# Side-chain replacements in a minibinder for a halobacterial output domain

The binder covered an exposed β-strand of the target and the helical surface beside it, with hydrophobic side chains between the two and charged ones around the rim. The target was a halobacterial output domain-containing protein from Halobiforma, possibly just one domain of it, and the binder was a 92-residue miniprotein. All structures and effects on binding described here were computed, and none has been tested experimentally.

Target sequence: MVTNDCDRSPDEPLLRTERRESESILQTLVRAIAAAEGVPAAELEALYESVDAGALAELLEHADRRGTEVRVGFTVGEYDVVASLEETMTVHVYDGQ

Starting binder: SNFLWVEITSKNNIISVKLEDGKLSASVIVKDPDIPLGGEKSLEIDASMSRSEKAAVFRELIDMTDYYVKSAEKISDNKVVIHAKKIKDENQ

Computed backbone of the complex, before any changes:
Amino acid sequence: MVTNDCDRSPDEPLLRTERRESESILQTLVRAIAAAEGVPAAELEALYESVDAGALAELLEHADRRGTEVRVGFTVGEYDVVASLEETMTVHVYDGQ
Amino acid sequence: SNFLWVEITSKNNIISVKLEDGKLSASVIVKDPDIPLGGEKSLEIDASMSRSEKAAVFRELIDMTDYYVKSAEKISDNKVVIHAKKIKDENQ
């Protein structure tokens, strides 16, 4: 059985979003993942209240304060997330399966 | 697979650190190898670190971009060391 067509394409994100001026970096990450799952952000934040998410947000906040460009990739549940911090913050969510 | 990676882009370097399938790897791309360099600094990263610990070490790696990060050394599948040198300020 060939599974190439059933495999997810890492080239095409499920979702792309940018950080809003009113949001913290953590809020942007949670909003992006919640949108990909189709649930309210408050539900996801309660489920994914973890030290790891906070630590990743602190890493990005550190880079932002220094003006350093950073890309961070990690897995959350069934998703692969890539957060890019350049002039603005962009989050891509991929189906990691 | 539960993995974490980072890519840091600075004026002098592109640094990446990746944990995938239990193997730790790192690479450094040097943008200008002719920069005059001086004092040394290094940072050790271990695969046994938690995701939170790795994120904290990655914050330290970002700070190392005040130095010229010149190379990554693989000690084992579980351990890498990032090597940096201070950029000499006077160029005249």

At the start, the binder's first strand paired with the target strand through backbone hydrogen bonds to E69, R71 and G73. Its first helix lay against target A55, L59, H62 and A63. Each variant carried replacements in the binder and was compared with the parent, the best design up to that point.

## The binder's helix and paired strand

D66E left predicted binding about the same. Binder D66, in a loop after the helix, had formed a salt bridge with target R66, whereas the longer glutamate found no steady partner. The bridge appeared dispensable, although a new backbone bond between binder F3 and target T75 may have offset its loss. The starting design remained the parent.

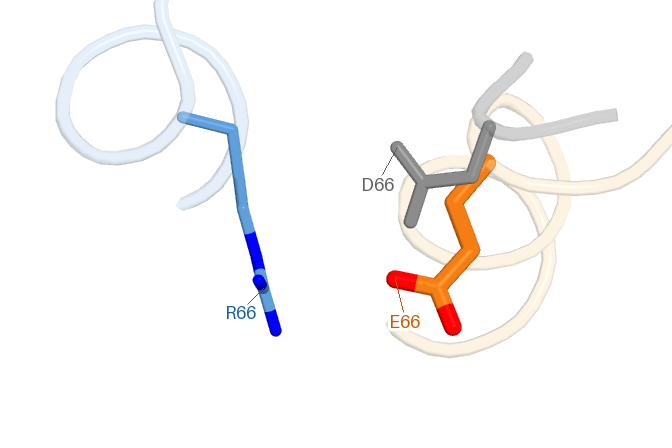
D66E near target R66, with the old side chain in gray, the new one in orange and the target in blue. The close-ups each come from a single predicted structure, whose polar contacts are dashed; the text counts only contacts that most of the models share.

V6Y with E7A weakened the modelled interaction, and the pair was dropped. On the binder strand, V6 had only grazed the target, while tyrosine packed against target L56, L59 and V72. Alanine kept the backbone bond from position 7 to target R71 but lost the salt bridge. The binder also shifted, suggesting that the ring fitted only by displacing it, though either replacement could have contributed.

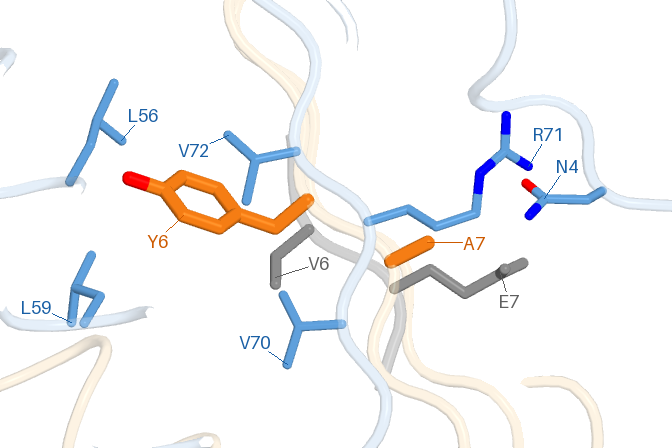
V6Y and E7A with target N4, L56, L59, V70, R71 and V72.

F58H made no clear difference to computed binding and was not kept. Phenylalanine on the binder helix had rested on target L59, and histidine touched both L59 and A55. Binder A55 and R51 meanwhile lost contacts. A smaller, more polar ring seemed tolerable here.

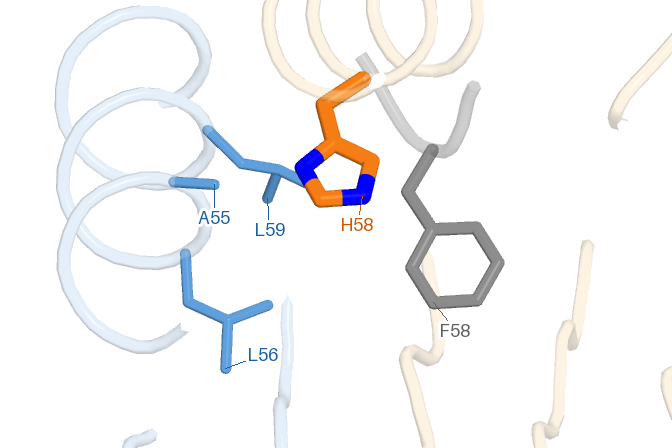
F58H with target A55, L56 and L59.

A55L was predicted to bind more tightly and became the parent. Alanine on the binder helix had reached only target A55, but leucine extended to target L56 as well, probably burying more hydrophobic surface. Backbone hydrogen bonds also appeared elsewhere, from binder F3 to target T75 and from binder I62 to target R66.

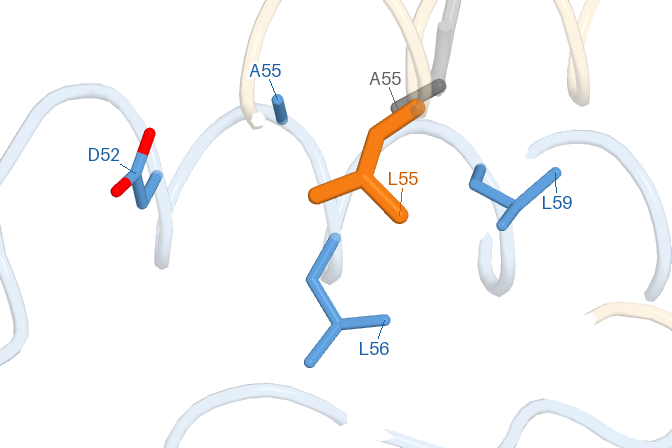
A55L with target D52, A55, L56 and L59.

## The rim and the groove between helix and strand

With R51P, computed binding held level and the parent was retained. In this parent, binder R51, near the start of the helix, only brushed target D52, F74 and T75. Proline barely reached target S50, so one marginal contact had apparently been exchanged for another.

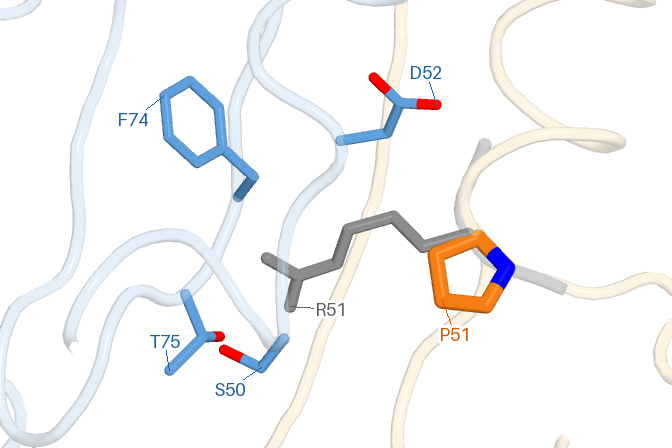
R51P with target S50, D52, F74 and T75.

E7A alone gave neither a predicted gain nor a loss and was not adopted. The salt bridge to target R71 disappeared again, while the backbone bond survived. Strand pairing therefore seemed to matter more than charge at binder position 7. This made tyrosine the likelier cause of the earlier V6Y and E7A loss, although the parent had since changed.

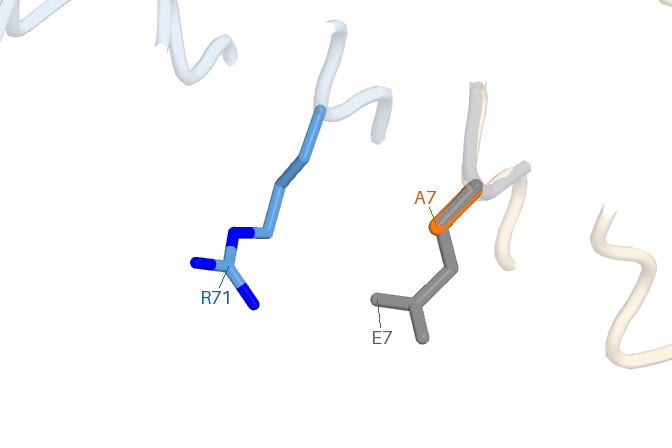
E7A beside target R71.

I62V left the modelled interaction essentially unchanged, and isoleucine stayed. From the binder helix, I62 had spanned target L59, H62, A63, R66, T68 and V70, reaching across to the target strand. The shorter valine held only H62, A63 and T68. A compact hydrophobic side chain was apparently enough in this parent.

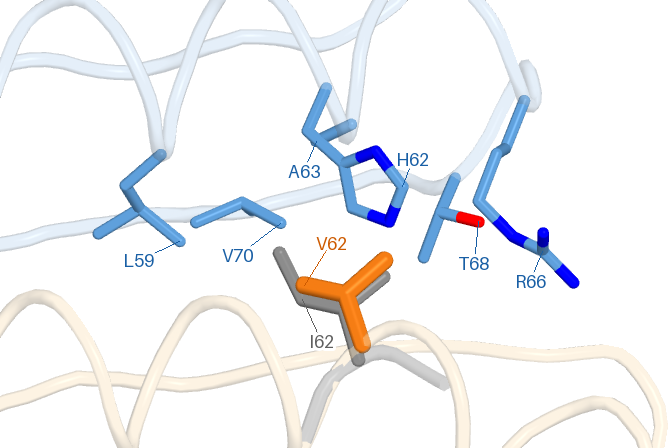
I62V among target L59, H62, A63, R66, T68 and V70.

S1H had no appreciable effect on predicted binding and was set aside. The binder's terminal serine had skimmed target T75 and G96, and histidine skimmed T75 and D80. Neither engaged the surface closely.

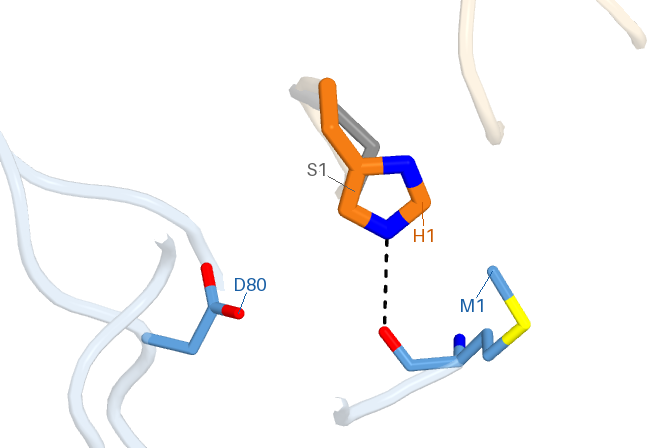
S1H with target M1 and D80.

L4V with I8S caused a large predicted loss, so the parent stood. Both positions lay on the binder strand. L4 had lightly touched target V72, G73 and F74, of which valine still grazed only G73. I8 had packed on target V70, which the small, polar serine barely reached. Removing hydrophobic bulk probably loosened the interface or the binder's own core, but the two contributions could not be separated.

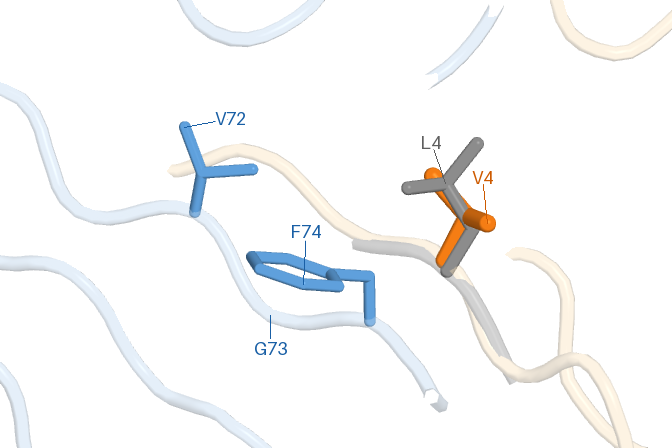
L4V with target V72, G73 and F74.

Computed binding went down with I62E, which was discarded. Glutamate still lay against target L59, H62, A63 and V70 and hydrogen-bonded to the A63 backbone. It gave up isoleucine's contacts with target R66 and T68, and binder D66 lost its salt bridge. Since valine had been tolerated with less contact, the likely cost was placing a charge in a largely hydrophobic groove.

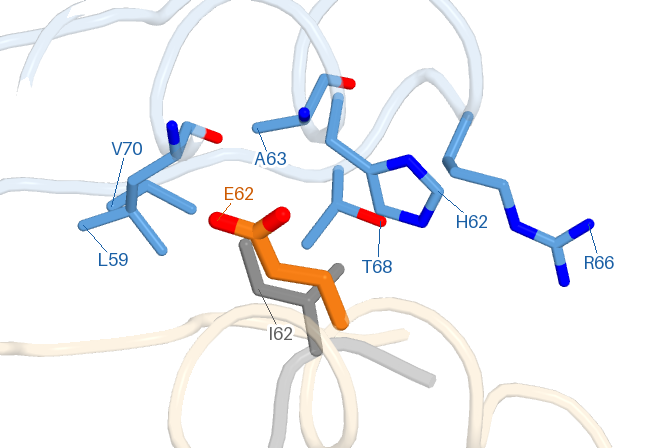
I62E among target L59, H62, A63, R66, T68 and V70.

## The strand and the contacts around target H62

V6I with D63A was predicted to bind about as well as the parent and was not carried forward. Isoleucine at binder position 6 packed on target L59 and V72, where valine had made only glancing contact. Alanine removed the contacts of binder D63 with target H62 and its salt bridge to R66, leaving a backbone bond to R66. A gain and a loss may have cancelled, or both may have been minor.

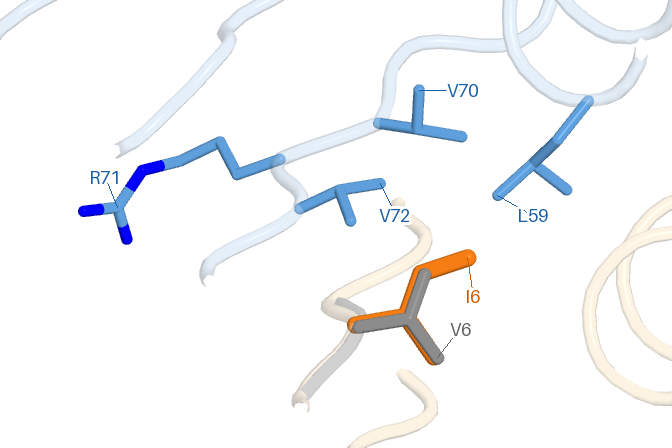
V6I with target L59, V70, R71 and V72.

V6T with R59M was predicted to destabilize the complex and was rejected. Threonine touched the target strand as lightly as binder V6 had, but brought a hydroxyl close to hydrophobic residues. Methionine on the binder helix packed on target E58, L59 and H62 without arginine's salt bridge to E58. Either the added polarity or the missing charge could have been responsible, and polar contacts with target T75 and R66 were lost too.

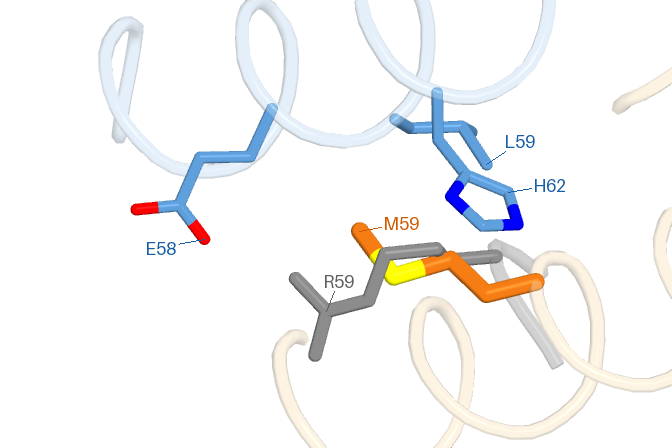
R59M with target E58, L59 and H62.

W5E with K70F strengthened the modelled interaction, and both entered the parent. Binder W5 had lain across target R71, V72, G73 and V82. Glutamate traded that packing for a salt bridge to R71 and kept the backbone bond to G73, while binder E7 now packed on R71 too. Binder position 70, on a later strand, made no steady target contact as lysine or phenylalanine. An acid suited the neighbouring arginine, but an indirect effect of K70F through the binder's fold could not be excluded.

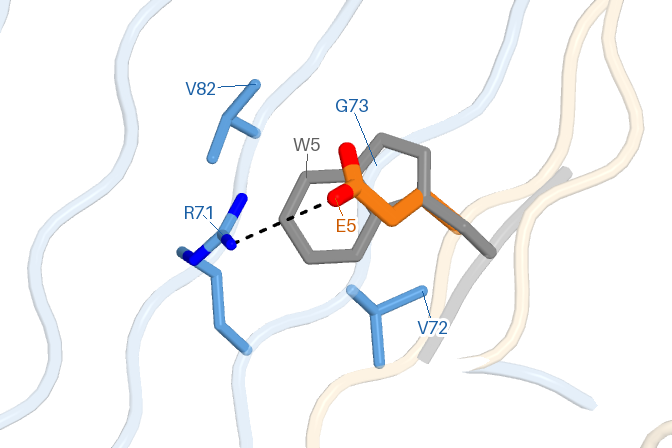
W5E with target R71, V72, G73 and V82.

I62Y was predicted to bind far more weakly and was not retained. Tyrosine kept contact with target H62, A63, R66 and T68 and hydrogen-bonded to T68, but lost isoleucine's packing on L59 and V70. Valine had lost those contacts without a predicted penalty, so the ring's bulk and polar tip were the more plausible problem.

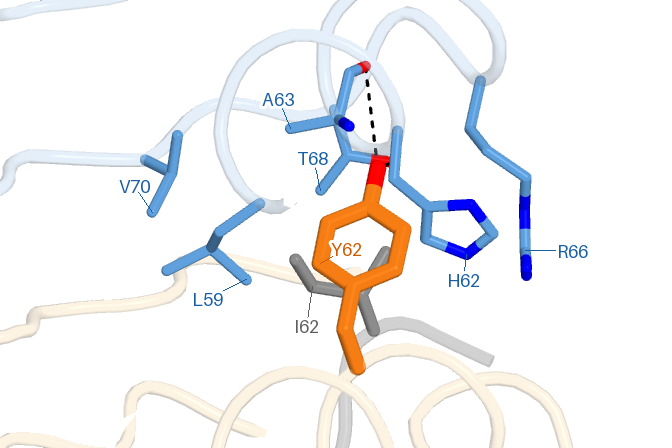
I62Y among target L59, H62, A63, R66, T68 and V70.

## The periphery and the region around target F74

Predicted binding barely moved with E20I, and the parent was unchanged. E20, on the binder's second strand, had formed a salt bridge with R8 near the target's N-terminus. Isoleucine made no lasting contact, suggesting that this outlying bridge contributed little.

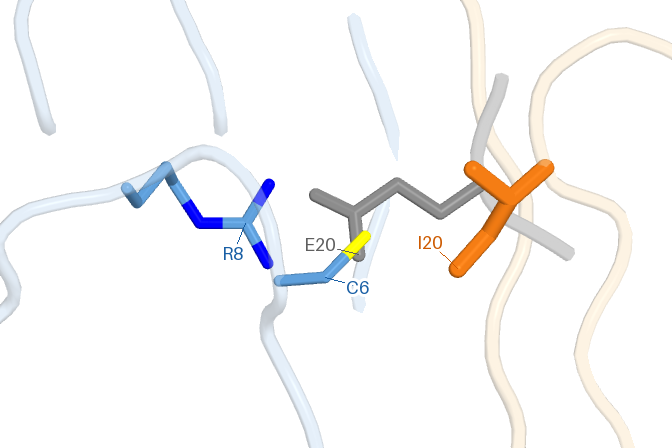
E20I near target C6 and R8.

F3Q with I62V lowered computed binding and was dropped. F3, at the start of the binder strand, had packed on target G73, F74 and D80. Glutamine lost that packing and kept only the backbone pairing with T75. Valine at binder position 62 again fell short of target L59 and V70. Its earlier tolerance pointed toward F3Q, though that result came from a different parent.

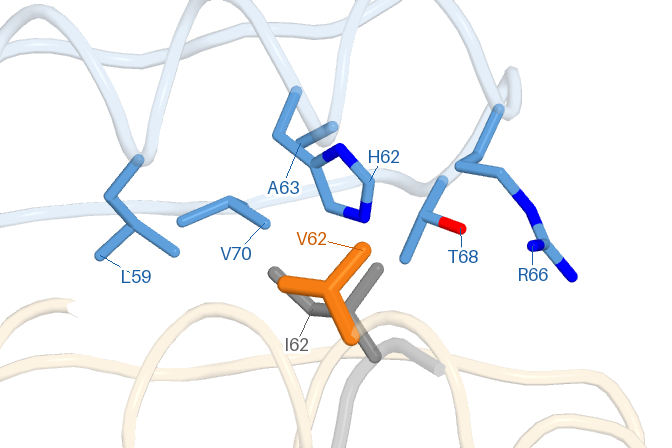
I62V with target L59, H62, A63, R66, T68 and V70.

F3Q with L4I also gave a predicted loss, leaving the parent in place. Glutamine again lacked the ring's packing, while isoleucine at binder position 4 brushed target L56, G73 and F74 much as leucine had. The repeated result suggested that the aromatic ring mattered, although F3Q was never tried alone.

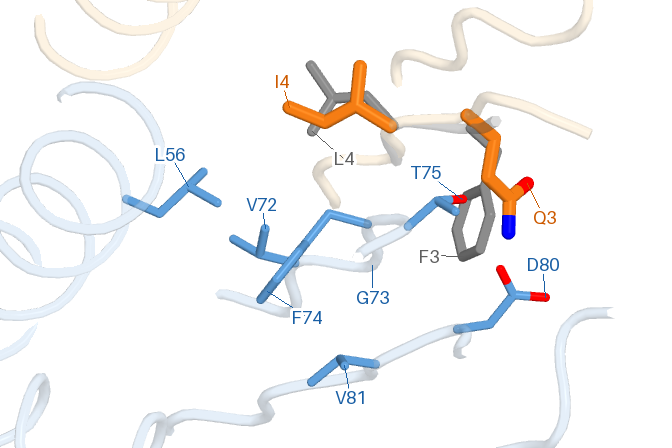
F3Q and L4I with target L56, V72, G73, F74, T75, D80 and V81.

R51L was predicted to stabilize the complex and became the parent. By this stage, binder R51 packed on target D52 and formed a salt bridge with it. Leucine gave up the bridge, kept the packing and reached target L56, which binder L55 also touched. Covering this hydrophobic patch, which neither arginine nor proline had done, apparently outweighed the charge pair.

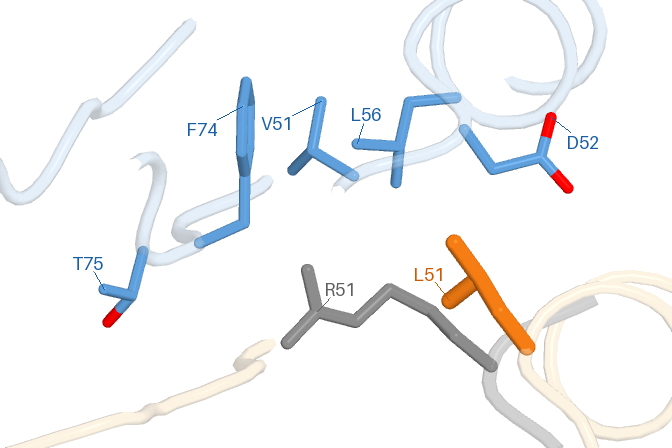
R51L with target V51, D52, L56, F74 and T75.

S1N with F3W left the modelled interaction about as strong as before and was not kept. Asparagine preserved the backbone bond from binder position 1 to target T75. Tryptophan retained the contacts of binder F3 and added target V82, while binder E5 lost its salt bridge to R71. The larger ring fitted but brought no evident benefit in this combination.

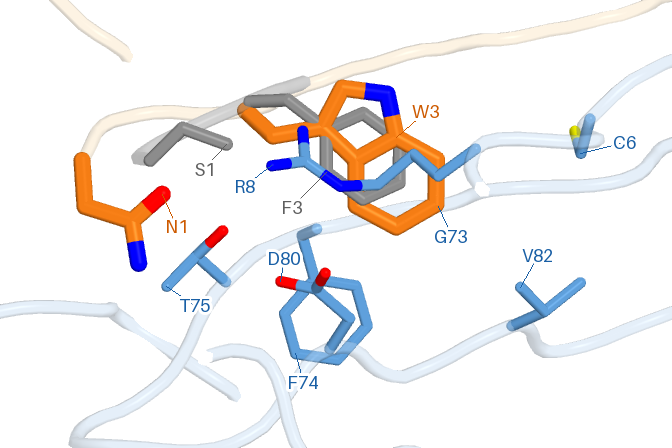
F3W and S1N with target C6, R8, G73, F74, T75, D80 and V82.

## The complete interface

The best design carried A55L, W5E, K70F and R51L. It was predicted to bind far more tightly than the starting design, and its interface was modelled with confidence.

Final binder: SNFLEVEITSKNNIISVKLEDGKLSASVIVKDPDIPLGGEKSLEIDASMSLSEKLAVFRELIDMTDYYVFSAEKISDNKVVIHAKKIKDENQ

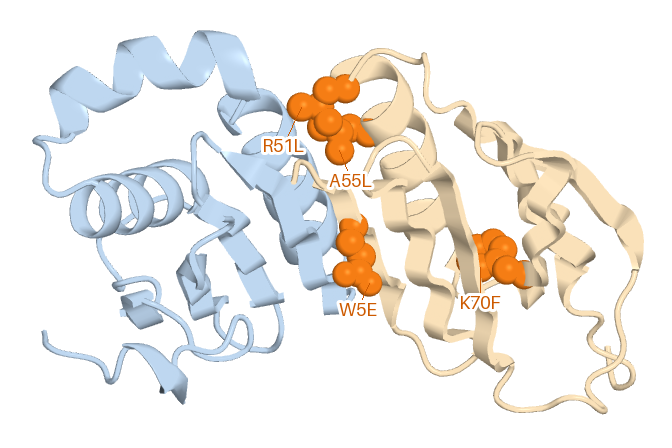
The final complex, with the target in pale blue, the binder in pale orange and side chains that differ from the start as orange spheres.

The predictions favored a binder strand paired with the target's exposed edge, with binder positions 3, 5, 7 and 9 bonding to the backbone of target T75, G73, R71 and E69. Along it, they supported an aromatic residue at position 3 and hydrophobic residues at 4, 6 and 8, though this evidence came from paired replacements. Glutamate at 5, beside target R71, was favored together with phenylalanine at binder position 70.

On the binder helix, the clearest predicted preferences were leucines at 51 and 55 to cover target L56, and a compact aliphatic residue at 62 between the target's helix and strand. The salt bridges from binder positions 7, 20 and 66 each appeared expendable. The predictions argued against a charge or a bulky ring at 62 and, less certainly, against tyrosine at 6, glutamine at 3, shrinking 4 and 8 together, or combining threonine at 6 with methionine at 59.